A methionine set among the acidic residues and leucines of a helical stretch marked the site on the target, a STAS domain-containing protein from Chitinophaga. The binder was a nanobody of 116 residues. All structures and outcomes were computed predictions, and none came from an experiment.

Target sequence: MKFKIDTKEKIVVFSPEVDSLDANMSDTLFSTITSLSELNGRNLILDLSFVKNFDDKGLEDILAVYQHMYDTNHSCAITGVNTTLTVTLKEAGGEMLNLAPTMAEAIDLVMMEELERELLDGLE

Starting nanobody: QLQLVESGGGLVQAGGSMRLSCAASGSISYYVYGWHRQAPGKQRELVAAIGNRKAWYDDSVKGRFTISRDNTKNTVYLQMNSLKVEDTAVYYCARMDGLGTGSDYWGQGTQVTVSS

Numbering ran sequentially along each chain, without an antibody scheme. Every substitution was made in the best nanobody so far, termed the parent.

Trial 1 put phenylalanine in place of Ala49 in CDR2, and predicted binding was much stronger. Alanine had only grazed target Leu119, whereas the ring lay against target Leu119, Leu120 and Leu123, probably covering a hydrophobic patch beyond a methyl group's reach. Among other shifts, binder Tyr30 gained a hydrogen bond to target Glu105, and binder Met96 met target Leu119 as binder Trp56 left it. This design became the parent.

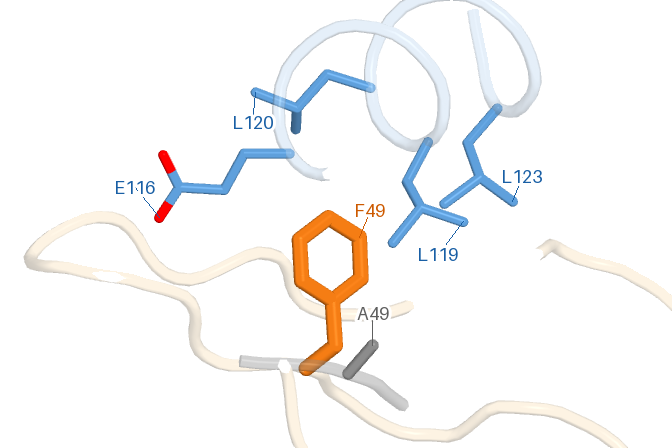
Phenylalanine (orange) in place of Ala49 (gray), with target Leu119, Leu120 and Leu123 in blue. In every panel, a dashed line is a polar contact in that particular model; the discussion ignores those that don't recur across predictions.

Trial 2 combined valine in place of Phe49 with aspartate in place of Arg53, and predicted binding was greatly reduced. The nanobody could not be placed reliably, leaving no new contacts to inspect. Less coverage of the leucines and an added negative charge near an acidic surface were both plausible causes.

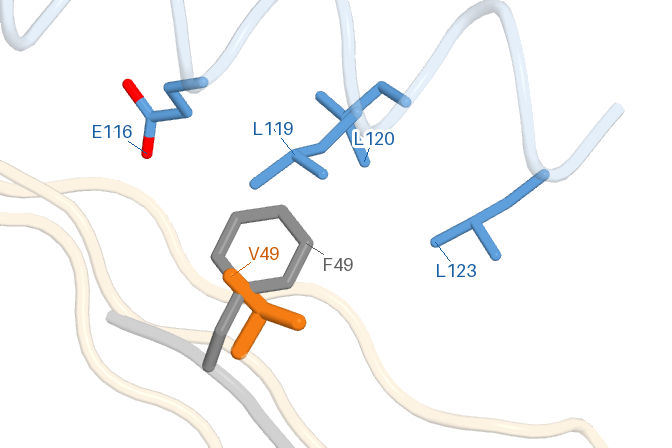
Valine in place of Phe49, with target Leu119, Leu120 and Leu123.

In trial 3, leucine in place of Tyr30 in CDR1 was predicted to impair binding. Leucine still rested on target Asp108 and Leu109 but lost tyrosine's packing and hydrogen bond with target Glu105. The ring's reach and its hydroxyl therefore seemed useful, and new contacts from binder Arg53 to target Tyr66 and Tyr70 did not compensate.

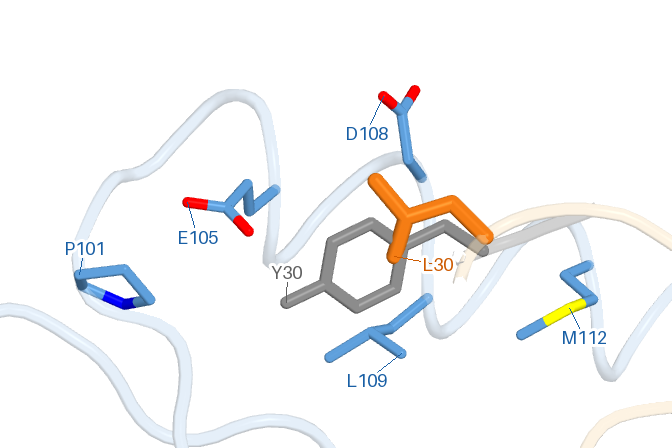
Leucine in place of Tyr30, with target Glu105, Asp108 and Leu109.

With lysine in place of Arg53 and valine in place of Asp97, trial 4 improved predicted binding. Arginine had hydrogen-bonded to the backbone of target Glu95 and leaned on target Met96. Lysine kept that packing, formed hydrogen bonds with the target's Met96 backbone and Asn98, and made a salt bridge to target Glu113. Binder position 97, in CDR3, only brushed target Leu115 before and after. Better polar pairing or the removal of a negative charge may have helped, but the two were not separated. Both substitutions were carried forward.

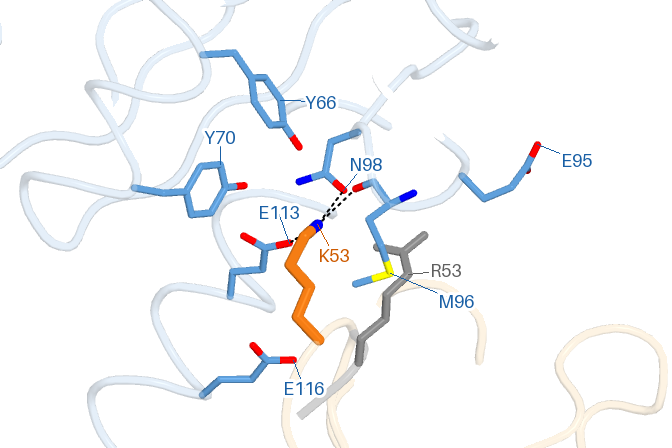
Lysine in place of Arg53, with target Glu95, Met96, Asn98 and Glu113.

Trial 5 introduced asparagine in place of Tyr30 and alanine in place of Phe49, and predicted binding was far weaker. No dependable model of the complex emerged. The pair removed aromatic rings from opposite ends of the helical site, near target Glu105 and Leu123, which may have left too little to hold the nanobody in position.

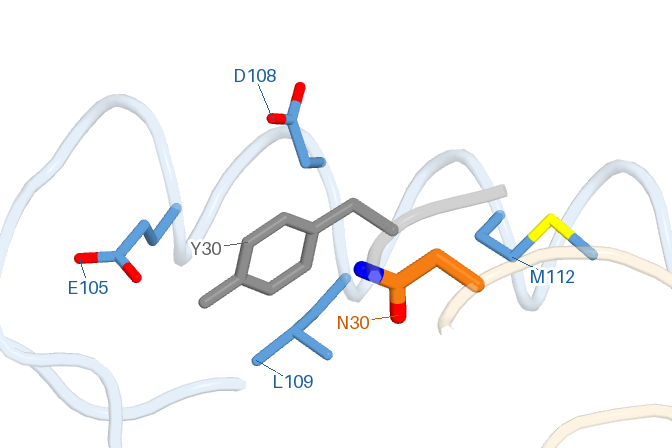
Asparagine in place of Tyr30, with target Glu105, Asp108 and Leu109.

Asparagine in place of Tyr31 and threonine in place of Ala55 gave stronger predicted binding in trial 6. Binder position 31 remained in marginal contact with target Met112, and threonine just reached target Leu120, where alanine had made no consistent contact. These faint contacts did not explain the gain. Both substitutions entered the parent.

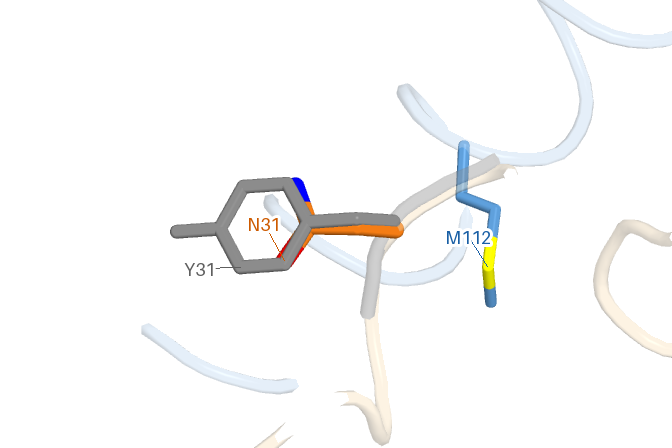
Asparagine in place of Tyr31, with target Met112.

Trial 7 tested leucine in place of Ser29 with asparagine in place of Lys54, and predicted binding was essentially unchanged. Binder position 29 lost a glancing contact with target Met112. Asparagine preserved lysine's packing on target Glu116 and Leu120 and added hydrogen bonding to that glutamate, yet the pair brought no net benefit. The parent was retained.

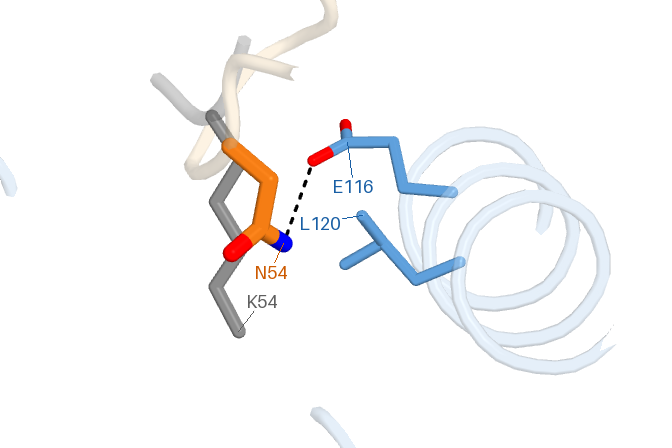
Asparagine in place of Lys54, with target Glu116 and Leu120.

In trial 8, glutamine in place of Ser29 and glutamate in place of Asn31 left predicted binding about the same. Old and new side chains alike only skimmed target Met112, suggesting that these CDR1 positions lay at the rim of the interface. Neither substitution was kept.

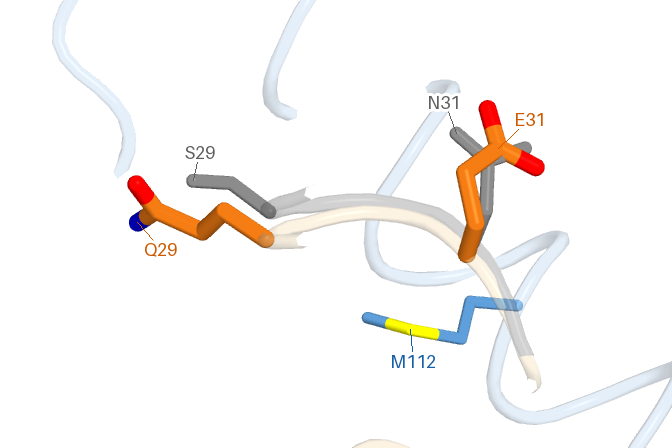
Glutamine in place of Ser29 and glutamate in place of Asn31, with target Met112.

Trial 9 paired arginine in place of Tyr30 with aspartate in place of Val97, which reduced predicted binding. Arginine formed salt bridges to target Glu105 and Asp108 but gave up target Leu109, while binder position 97 stayed at the fringe of target Leu115. Charge pairs must compete with water and may not have repaid the lost hydrophobic contact, although the restored aspartate could also have been costly.

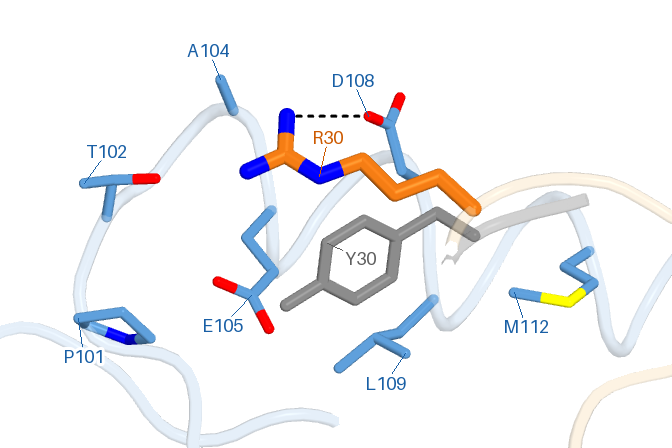
Arginine in place of Tyr30, with target Glu105, Asp108 and Leu109.

Isoleucine in place of Tyr30 and glutamine in place of Lys54, in trial 10, were predicted to impair binding severely. Isoleucine reached only target Asp108, losing Glu105 and Leu109, whereas glutamine maintained the packing on target Glu116 and Leu120. The contacts pointed toward the missing tyrosine, but neither substitution was tested alone.

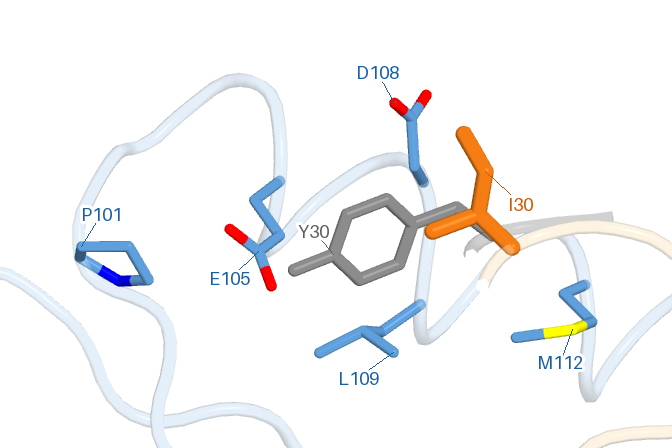
Isoleucine in place of Tyr30, with target Glu105, Asp108 and Leu109.

Trial 11 used valine in place of Tyr30 and tryptophan in place of Leu99, and predicted binding was weaker. Valine kept target Asp108 and Leu109 but not Glu105. In CDR3, leucine had fitted against target Leu119, Gly122 and Leu123, while tryptophan met only the glycine. Framework Leu46 of the binder also parted from target Leu123. The bulkier ring may have suited this shallow surface poorly.

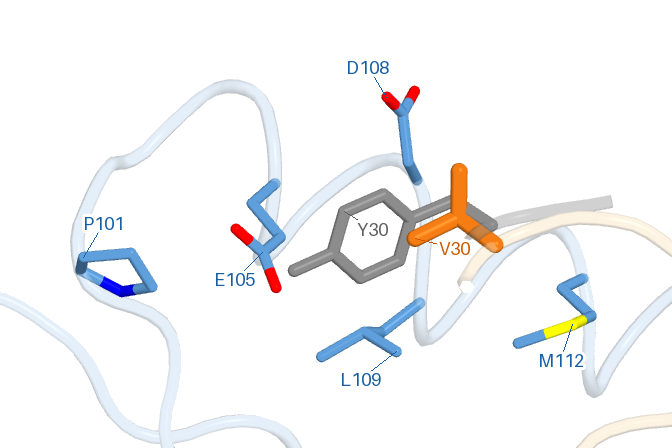
Valine in place of Tyr30, with target Glu105, Asp108 and Leu109.

Trial 12 applied asparagine in place of Tyr30 and alanine in place of Phe49 to the current parent, and predicted binding was sharply reduced. As in trial 5, the nanobody's position was uncertain. Its newer Asn31 and Thr55 evidently could not offset the loss of both rings.

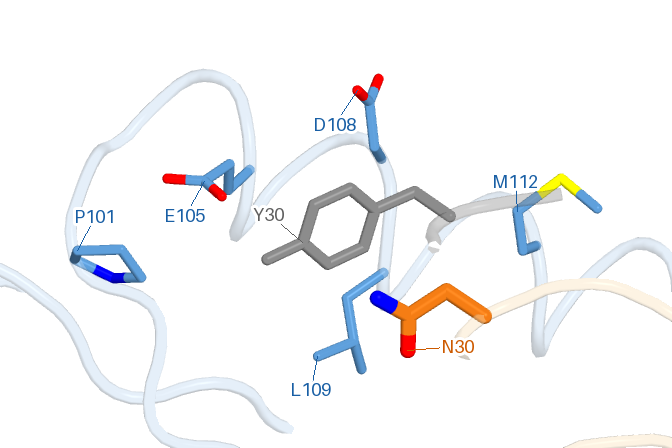
Asparagine in place of Tyr30, with target Glu105, Asp108, Leu109 and Met112.

With lysine in place of Tyr30 and tyrosine in place of Gly98, predicted binding in trial 13 was much weaker. Lysine formed a salt bridge to target Glu105 but, like arginine, missed target Leu109. The new tyrosine scarcely reached target Leu115, and neighboring binder Leu99 lost target Gly122 and Leu123. Replacing the flexible glycine may have shifted CDR3, adding to any cost at position 30.

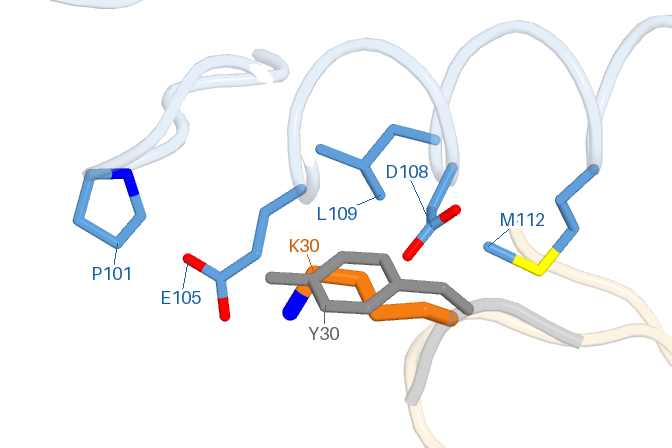
Lysine in place of Tyr30, with target Glu105, Asp108 and Leu109.

In trial 14, alanine in place of Ser29 and methionine in place of Trp56 reduced predicted binding. Alanine, like serine, hardly engaged target Met112. Methionine retained tryptophan's contacts with target Leu120 and Leu123, but binder Phe49 lost the latter. The broad tryptophan ring may have supported the hydrophobic cluster better than a flexible chain.

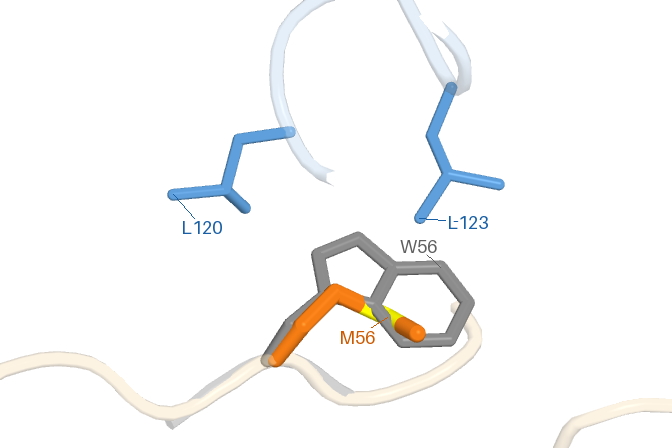
Methionine in place of Trp56, with target Leu120 and Leu123.

Trial 15 brought threonine in place of Lys53 and valine in place of Leu99, a pair predicted to impair binding. In this parent, lysine packed against target Met96 and hydrogen-bonded to its backbone, without the earlier salt bridge. Threonine exchanged these contacts for packing on target Glu113 and hydrogen bonding to Glu116. Valine met target Glu118 instead of Leu119, Gly122 and Leu123. Either shorter side chain may have lacked the necessary reach.

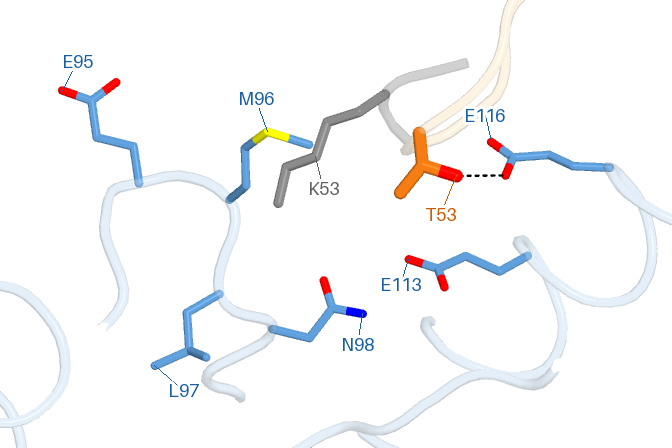
Threonine in place of Lys53, with target Met96, Glu113 and Glu116.

Asparagine in place of Tyr30 and serine in place of Leu99 made predicted binding far weaker in trial 16. Asparagine hydrogen-bonded to target Asp108 but lost Glu105 and Leu109, and serine merely grazed target Leu119. The small polar residues probably left hydrophobic surface uncovered at both ends of the site.

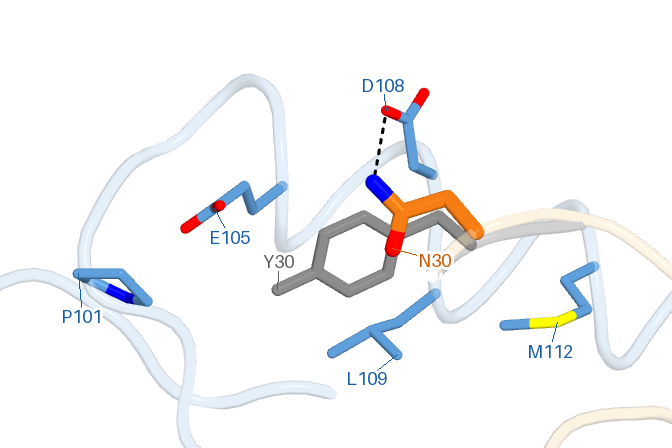
Asparagine in place of Tyr30, with target Pro101, Glu105, Asp108 and Leu109.

Trial 17 put asparagine in place of Gly51 in CDR2, and predicted binding was greatly reduced. Glycine had lightly touched target Met112 and Glu116, and the variant yielded no trustworthy arrangement of the complex. A side chain here may have crowded the helix or disturbed the loop, though no contacts were available to confirm this.

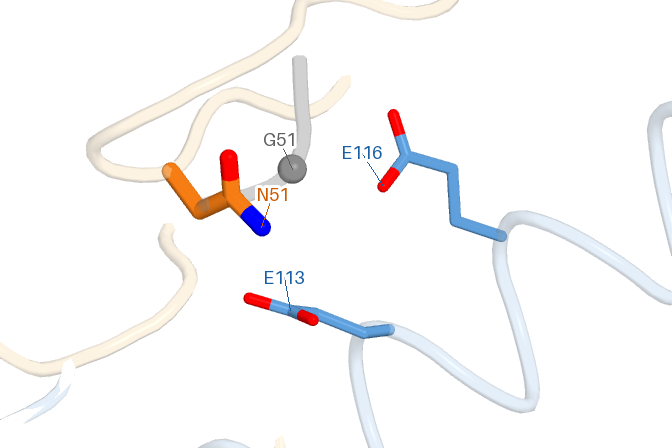
Asparagine in place of Gly51, with target Glu113 and Glu116.

The best design overall came from trial 6, with a confidently modelled interface and much stronger predicted binding than the start. It carried asparagine in place of Tyr31, phenylalanine in place of Ala49, lysine in place of Arg53, threonine in place of Ala55 and valine in place of Asp97.

Final nanobody: QLQLVESGGGLVQAGGSMRLSCAASGSISYNVYGWHRQAPGKQRELVAFIGNKKTWYDDSVKGRFTISRDNTKNTVYLQMNSLKVEDTAVYYCARMVGLGTGSDYWGQGTQVTVSS

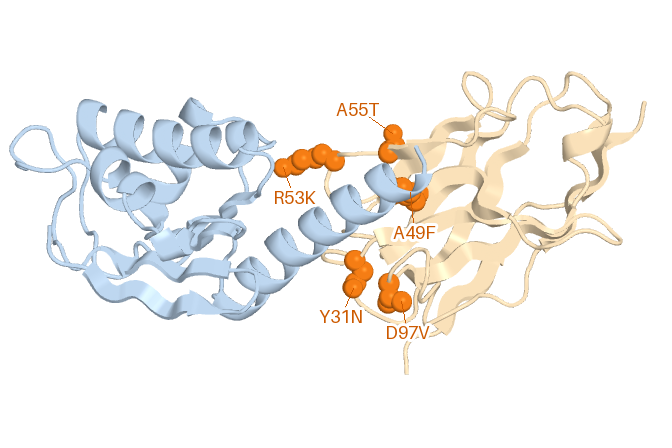
The final complex, with the target pale blue, the nanobody pale orange and side chains differing from the start as orange spheres.

The predictions favored hydrophobic coverage of target Leu119, Leu120 and Leu123. The clearest evidence supported phenylalanine at binder position 49, while paired substitutions suggested keeping the broad Trp56 and the aliphatic Leu99. At the other end, binder Tyr30 combined a hydrogen bond to target Glu105 with packing on target Leu109, and every design lacking it had weaker predicted binding. In between, the predictions favored glycine at binder position 51 and, less certainly, a long, basic lysine at 53 reaching target Met96. Binder positions 29, 31 and 54 appeared more tolerant. The changes to avoid were shrinking the aromatic residues, trading hydrophobic packing for salt bridges, and probably resizing binder Leu99 or adding bulk at binder Gly51 or Gly98.